# Reading a nanobody interface with a DUF4375 protein

The target is a DUF4375 domain-containing protein from Actinoplanes, possibly just one domain of it, and the binder is a 114-residue nanobody. All structures and outcomes here are computational predictions, and real binding may differ.

Target sequence: MADRDVLRDVWNRACEDEGTGVGDRHLSALLLVDGMVQNGGPNHAADSCEPGQIAAAAAAARYFGMGDLAALIEELPTAASDSGDENAEDRLSAAYHRLMPDGERLDAAFAARYDAAPEDFDPVES

Starting nanobody: DVQLQESGGGLVQAGGSLRLSCAASGSTSLIAYMGWWRQAPGKEREFVARIAGSGNSYLADSVKGRFTISIDSAENTLALQMNRLKPEDTAVYYCFAHAFGNYWGQGTQVTVSS

Predicted starting complex, target first:
Amino acid sequence: MADRDVLRDVWNRACEDEGTGVGDRHLSALLLVDGMVQNGGPNHAADSCEPGQIAAAAAAARYFGMGDLAALIEELPTAASDSGDENAEDRLSAAYHRLMPDGERLDAAFAARYDAAPEDFDPVES
Amino acid sequence: DVQLQESGGGLVQAGGSLRLSCAASGSTSLIAYMGWWRQAPGKEREFVARIAGSGNSYLADSVKGRFTISIDSAENTLALQMNRLKPEDTAVYYCFAHAFGNYWGQGTQVTVSS
């Protein structure tokens, strides 16, 4: 229902950690952790993200209706370099891929939330 | 917008090799990661591999050890090196890039004969 150009603008400002609405903050938190997983795997996310960032990303996944992803995000610390779990990187990489095989699920979950509660996001201005 | 163009497909005997390339143009700074999916006749699209700008890659179990995904910085292109090809690798291979929305190439046919 929302214009694709509007959705793209909201997404892009979240990539820059901008926007002040509760939806903007959730999108930014989720994209940060998703980006760390894509750029370096679960180990990279676990080593690079603070516990609060992991918690915020999990809360964001729930806000977008992805409870299974939220639970997986909460497991990411088990892939940390100092955890001693040698199998976590492969296991969590495979699990993450199963839930997020491409960007389409996240795109759709974001668009659905925007359509249901556009007031959660700052206005888009051209 | 991002435009993707695949090349390098063709016919090869089992055990052989092919190298696919994907050139990206347009608003490429927005791309978070790129990769390859494939689709055989009558089957659903199947993930093959993806790579992020960092060089971090993830490959499907069915191609691990045989395929390598990389970025050719001299040509600004994504590549998929496919070794020890099998008849079950026969498919149309699609380049994809993820930003907001997925962008797809038109596909390149790979046919592996026994």

Residues are numbered sequentially along each chain, without an antibody numbering scheme.

The starting binder's CDR2 loop lies along target Q38, N39 and G40 and reaches S93 and H97. In CDR3, binder F100 rests among target L7, R8, W11, D107 and F110. From the framework, binder W37 meets target P101 and D102, binder R45 forms a salt bridge with that aspartate, and binder F47 lies against target H97.

Each trial alters the incumbent, meaning the best design so far, and is compared with it.

## Trial 1: Y33L

Binder Y33, in CDR1, rests against target Q38 and hydrogen-bonds to the backbone of target G103. After Y33L, the binder is predicted to match the incumbent in affinity.

Leucine keeps the Q38 contact and meets target D102. Elsewhere, binder H98 gains a hydrogen bond to target D107 while binder R50 loses one to target H97. Hydrophobic bulk may be enough at position 33. The starting design stays.

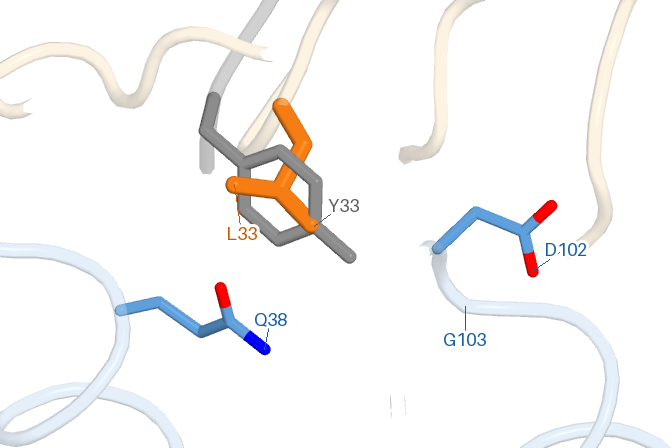
Y33L near target Q38, D102 and G103, with the old side chain gray, the new one orange and target residues blue. Dashes in these pictures mark polar contacts in a single prediction; the description keeps to bonds found in a majority of the models.

## Trial 2: N56H

Binder N56, in CDR2, lies against target N39 and G40 and hydrogen-bonds to the backbone of target Q38. For N56H, the model expects binding to rise sharply.

Histidine gives up the Q38 bond but extends to target G41, touching it and bonding to its backbone. Glycines leave the main chain exposed, which probably suits a flat ring. N56H is carried forward.

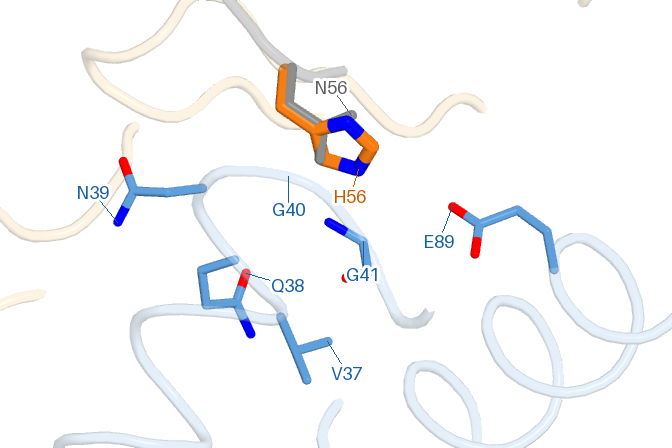
N56H beside target Q38, N39, G40 and G41.

## Trial 3: Y33N

In the new incumbent, binder Y33 contacts target Q38 and bonds to the backbones of target D102 and G103. The Y33N variant's predicted binding is judged far worse.

The model finds no reliable placement for the binder. Since leucine was tolerated, asparagine may be too small and polar for this space. Tyrosine stays.

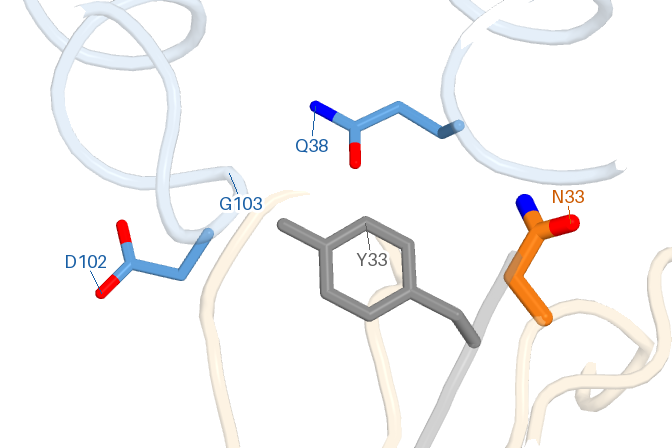
Y33N with target Q38, D102 and G103.

## Trial 4: A52L

Binder A52, in CDR2, sits against target N39. The computed binding verdict for A52L is a large decline.

No trustworthy complex emerges. Where a methyl group already reaches the target, leucine probably crowds the surfaces apart. Alanine is retained.

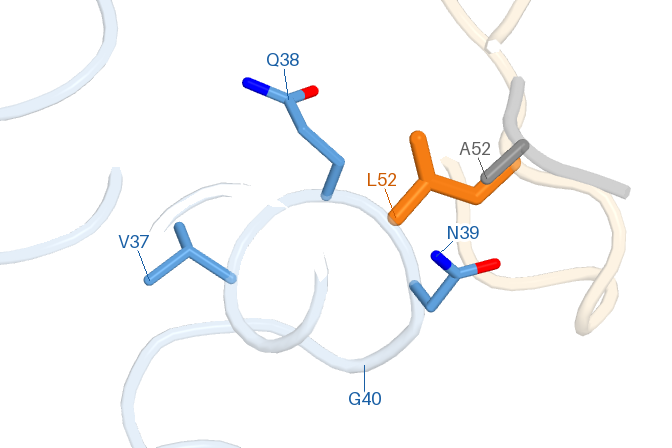
A52L laid onto the earlier design's pose, near target Q38, N39 and G40.

## Trial 5: R50V

Binder R50, in CDR2, hydrogen-bonds to target Q38 and H97. When R50V is modeled, the complex is greatly destabilized.

The binder's position becomes uncertain. Valine has neither arginine's reach nor its hydrogen-bond donors, so it presumably cannot bridge these polar residues. Arginine remains.

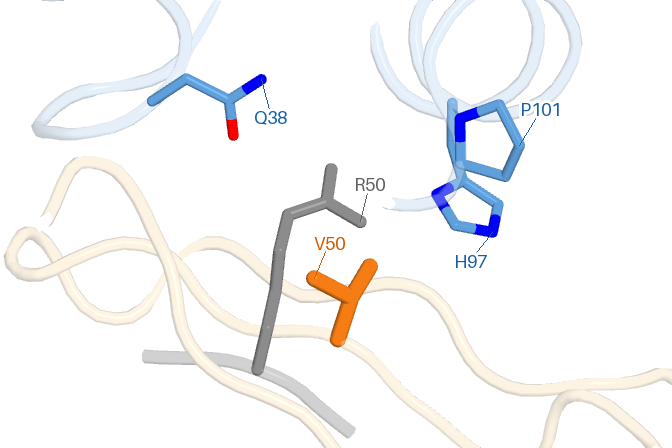
R50V with target Q38, H97 and P101.

## Trial 6: F96P

Binder F96, at the base of CDR3, lies against target D102. After F96P, the binder is expected to lose much of its affinity.

The model cannot settle on a bound arrangement. Proline lacks a backbone NH and restricts the chain, so it may distort the strand leading into CDR3. The replacement is dropped.

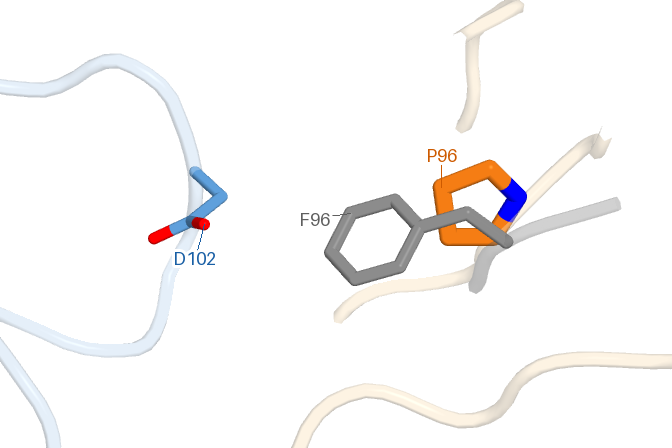
F96P beside target D102.

## Trial 7: Y33R

This replacement puts arginine where binder Y33 meets target Q38 and the backbone of target D102 and G103. For Y33R, the model expects binding to fall steeply.

No dependable pose results, despite the nearby aspartate. Taken with leucine and asparagine, this suggests that the position needs a substantial, largely nonpolar side chain. The incumbent stands.

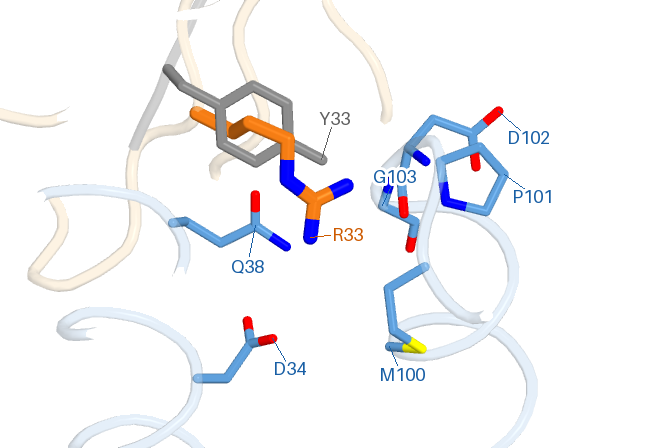
Y33R among target D34, Q38, P101, D102 and G103.

## Trial 8: Y103K

Binder Y103, at the end of CDR3, has no consistent contact with the target. Against the incumbent, the Y103K variant's predicted binding is much poorer.

Lysine makes no consistent contact either, and binder Y33 gains one with target D102. These contacts do not explain the loss. Tyrosine is kept.

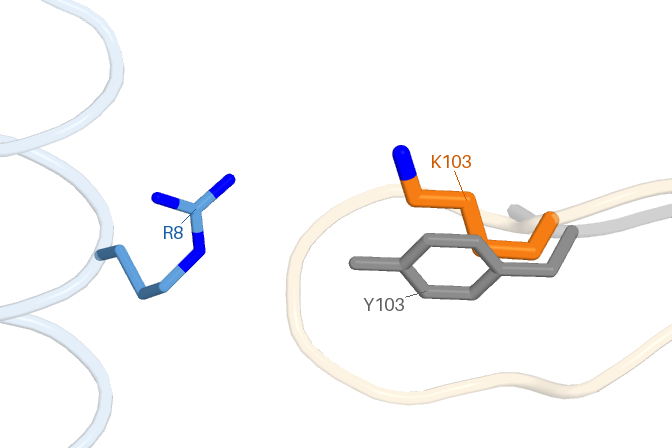
Y103K with target R8.

## Trial 9: S54Q

Binder S54, in CDR2, nestles against target N39 and hydrogen-bonds to its backbone. With S54Q, the verdict on modeled binding is much worse.

Glutamine only grazes target N39 and H44, and the hydrogen bond is gone. Its polar end probably lies too far out to replace serine's short link. Serine stays.

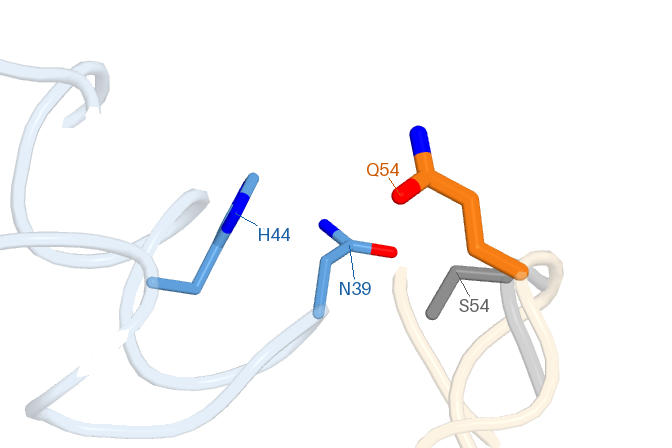
S54Q near target N39 and H44.

## Trial 10: L30K and F96H

Binder L30, in CDR1, only brushes target N12, while binder F96 rests against target D102. When L30K and F96H are modeled together, the complex is stabilized.

Lysine makes fuller contact with N12, histidine touches D102 only lightly, and the backbone of binder S54 gains a bond to target N39. Lysine may suit the polar surface near acidic target E16, but this trial cannot divide the credit. Both replacements enter the incumbent.

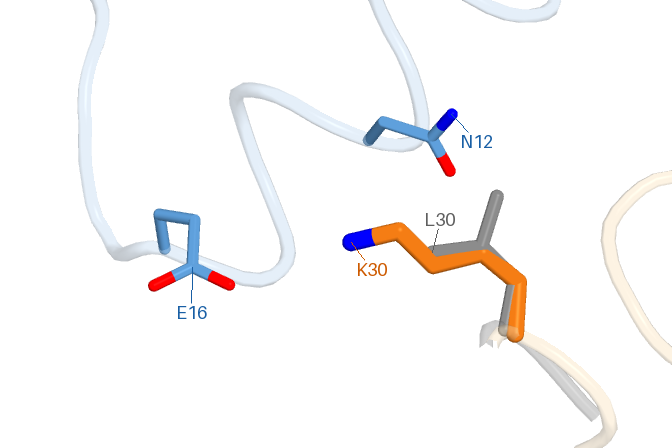
L30K near target N12 and E16.

## Trial 11: A99M

Binder A99, in CDR3, skims target W11 and D107. After A99M, the binder is predicted to lose affinity.

Methionine touches the same residues just as faintly, and the bond from binder S54's backbone to target N39 disappears. The extra bulk seems to find no pocket to fill. Alanine remains.

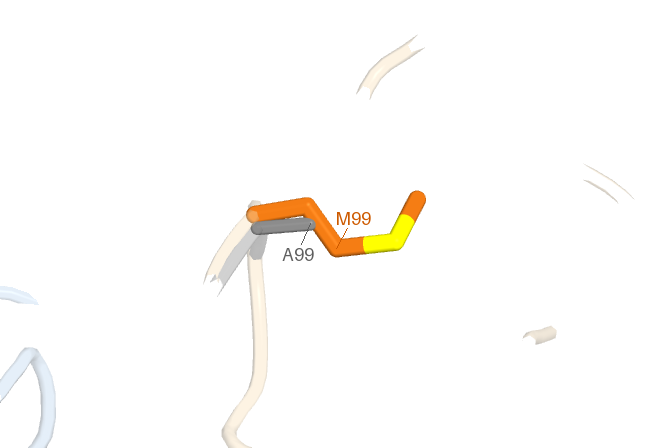
A99M, with no target residue close enough to be drawn.

## Trial 12: K30I

Binder K30 lies against target N12. For K30I, the model expects a large fall in binding.

Isoleucine makes only glancing contact with target N12, C15 and E16, and the bond from binder S54's backbone is lost. Like the original leucine, it engages this patch poorly, suggesting a preference for a long, positive side chain. Lysine is retained.

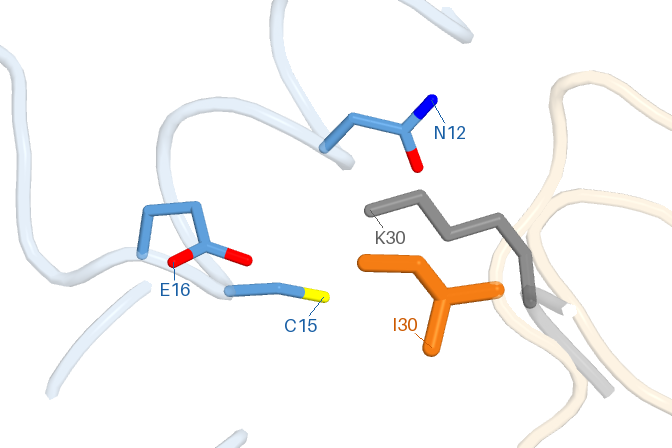
K30I with target N12, C15 and E16.

## Trial 13: A52V

Valine replaces binder A52, whose methyl group meets target N39. The A52V variant is judged far weaker in predicted binding.

The model offers no credible docking. Valine is smaller than leucine but branches next to the backbone, and apparently also exceeds the available room. The incumbent is unchanged.

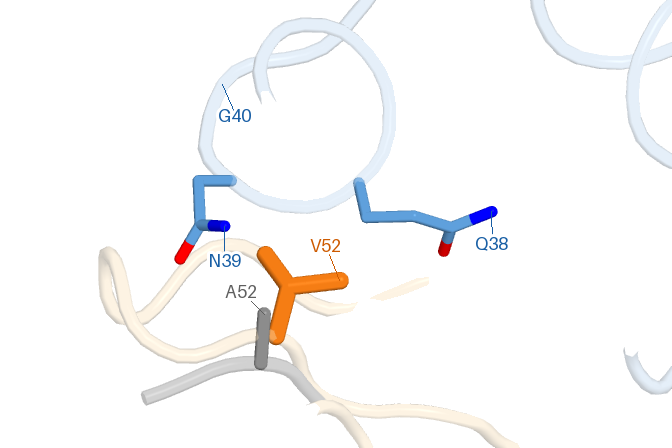
A52V laid onto the earlier design's pose, beside target Q38, N39 and G40.

## Trial 14: Y58L

Binder Y58, in CDR2, spans target S93 and H97. For Y58L, the computed binding verdict is a severe setback.

Leucine keeps H97 but loses S93, and binder S54's backbone bond again disappears. Tyrosine's long, flat side chain probably covers this helix face more completely. Y58 stays.

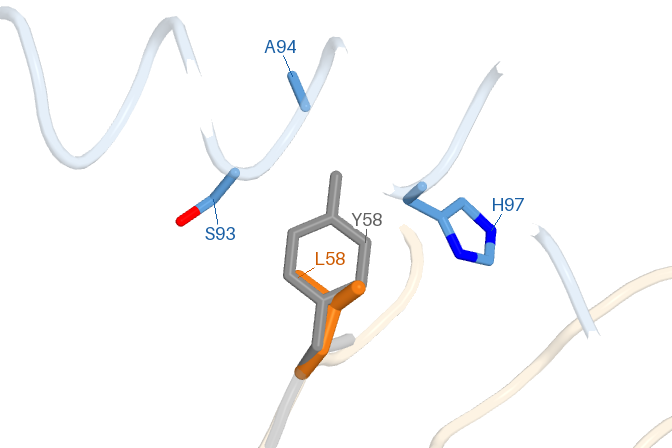
Y58L against target S93, A94 and H97.

## Trial 15: A52G

This replacement removes the methyl group through which binder A52 contacts target N39. When A52G is modeled, the complex is strongly destabilized.

Glycine only brushes target Q38 and N39. The backbones of binder A32 and G53 gain bonds to N39, but binder S54 and H56 no longer lie against it. With larger residues also faring badly, alanine seems the right size to seat the loop, and it is kept.

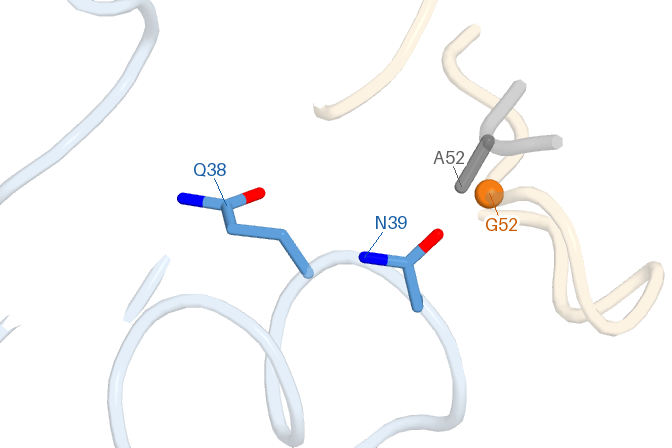
A52G near target Q38 and N39.

## Trial 16: H56N

Binder H56 covers target N39, G40 and G41, and this replacement restores the starting residue. After H56N, the binder is expected to show a large loss in affinity.

Asparagine keeps N39 and G40 but no longer reaches G41, and binder S54's backbone bond is lost. This mirrors trial 2 and supports the value of covering the glycine loop. Histidine remains.

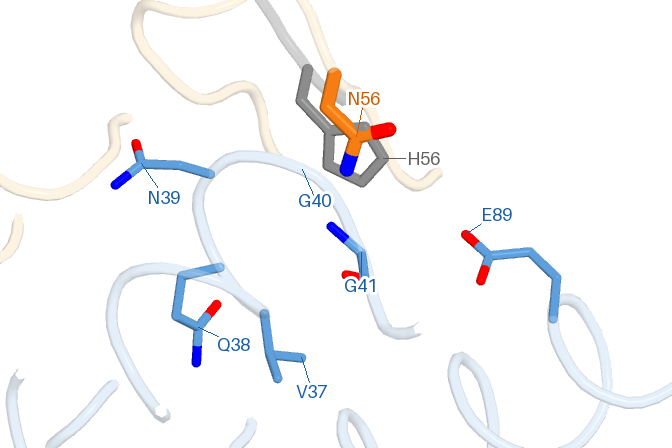
H56N beside target N39, G40 and G41.

## Trial 17: H98R

Binder H98, in CDR3, contacts target G103 and hydrogen-bonds to target D107. For H98R, the model expects binding to rise.

Arginine forms a salt bridge with D107, lies against target D102 and G103, and bonds to both their backbones. Binder N102 also gains a bond to the D102 backbone, while binder Y33 loses its bond to G103 and S54 its backbone bond to target N39. A long, positive hydrogen-bond donor likely suits this acidic patch. H98R is carried forward.

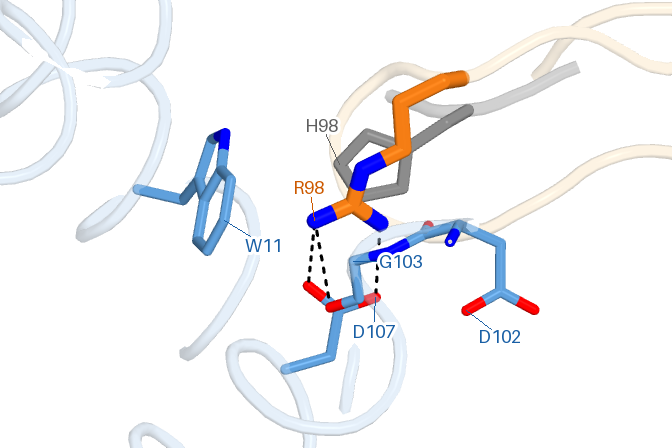
H98R with target W11, D102, G103 and D107.

## Trial 18: H56Y

Binder H56 lies over target N39, G40 and G41 and bonds to the G41 backbone. The H56Y variant's predicted binding is judged about equal to the incumbent's.

Tyrosine covers the same residues without that hydrogen bond. Coverage by a ring therefore seems to matter more than the bond. The incumbent keeps histidine.

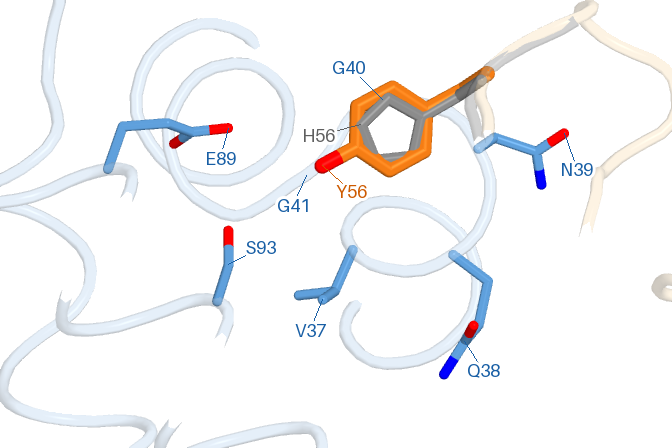
H56Y beside target N39, G40 and G41.

## Trial 19: Y103K

In the present incumbent, binder Y103 hydrogen-bonds to target R4. The verdict on modeled binding for Y103K is roughly steady.

Lysine has no persistent target contact. Binder F100 loses its backbone bond to R4, and binder R98 no longer presses against target D102. The same replacement was very costly in trial 8, so its effect may depend on the surrounding design, though the contacts do not show why. The incumbent stands.

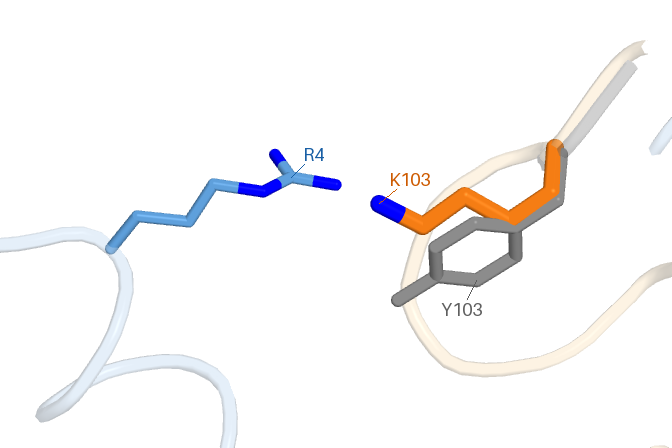
Y103K near target R4.

## The resulting design

The best design overall comes from trial 17 and carries L30K, N56H, F96H and H98R. It is predicted to bind far better than the starting nanobody, with a confidently modeled interface.

Final nanobody: DVQLQESGGGLVQAGGSLRLSCAASGSTSKIAYMGWWRQAPGKEREFVARIAGSGHSYLADSVKGRFTISIDSAENTLALQMNRLKPEDTAVYYCHARAFGNYWGQGTQVTVSS

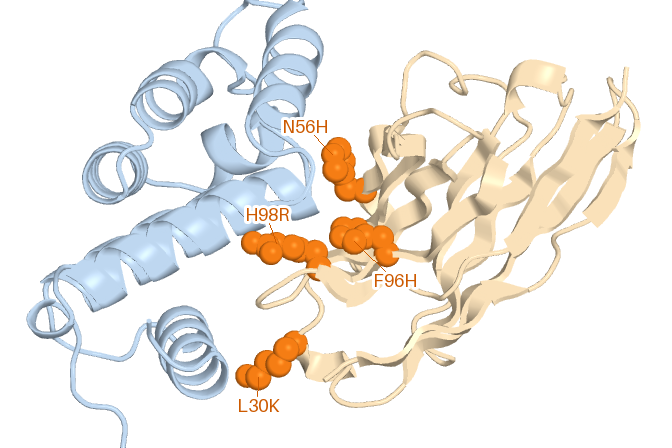
The whole final complex, with the target pale blue, the binder pale orange and side chains that differ from the start as orange spheres.

## What this target wants from a binder

Around target Q38 to G41, the predictions favor a close-fitting CDR2: alanine at binder position 52, a short hydrogen-bonding serine at 54, and a histidine or tyrosine ring at 56. Binder R50 bridges target Q38 and H97, while binder Y58 covers target S93 and H97. Binder position 33 does best with a bulky, largely nonpolar residue such as tyrosine or leucine.

The predictions also favor long, positive side chains facing acidic patches. Binder R98 pairs with target D107 and the neighboring loop backbone, and binder K30 lies against target N12 and forms a salt bridge with E16 in the final model. Binder F100, set among target R4, L7, R8, W11 and F110, and framework W37 and F47 provide aromatic contacts, although no trial tests them.

In the binder, the predictions argue against resizing A52, lengthening S54 or A99, and swapping K30, R50 or Y58 for branched hydrophobic residues. They also disfavor proline at 96, asparagine at 56, and asparagine or arginine at 33, while lysine at 103 is neutral at best.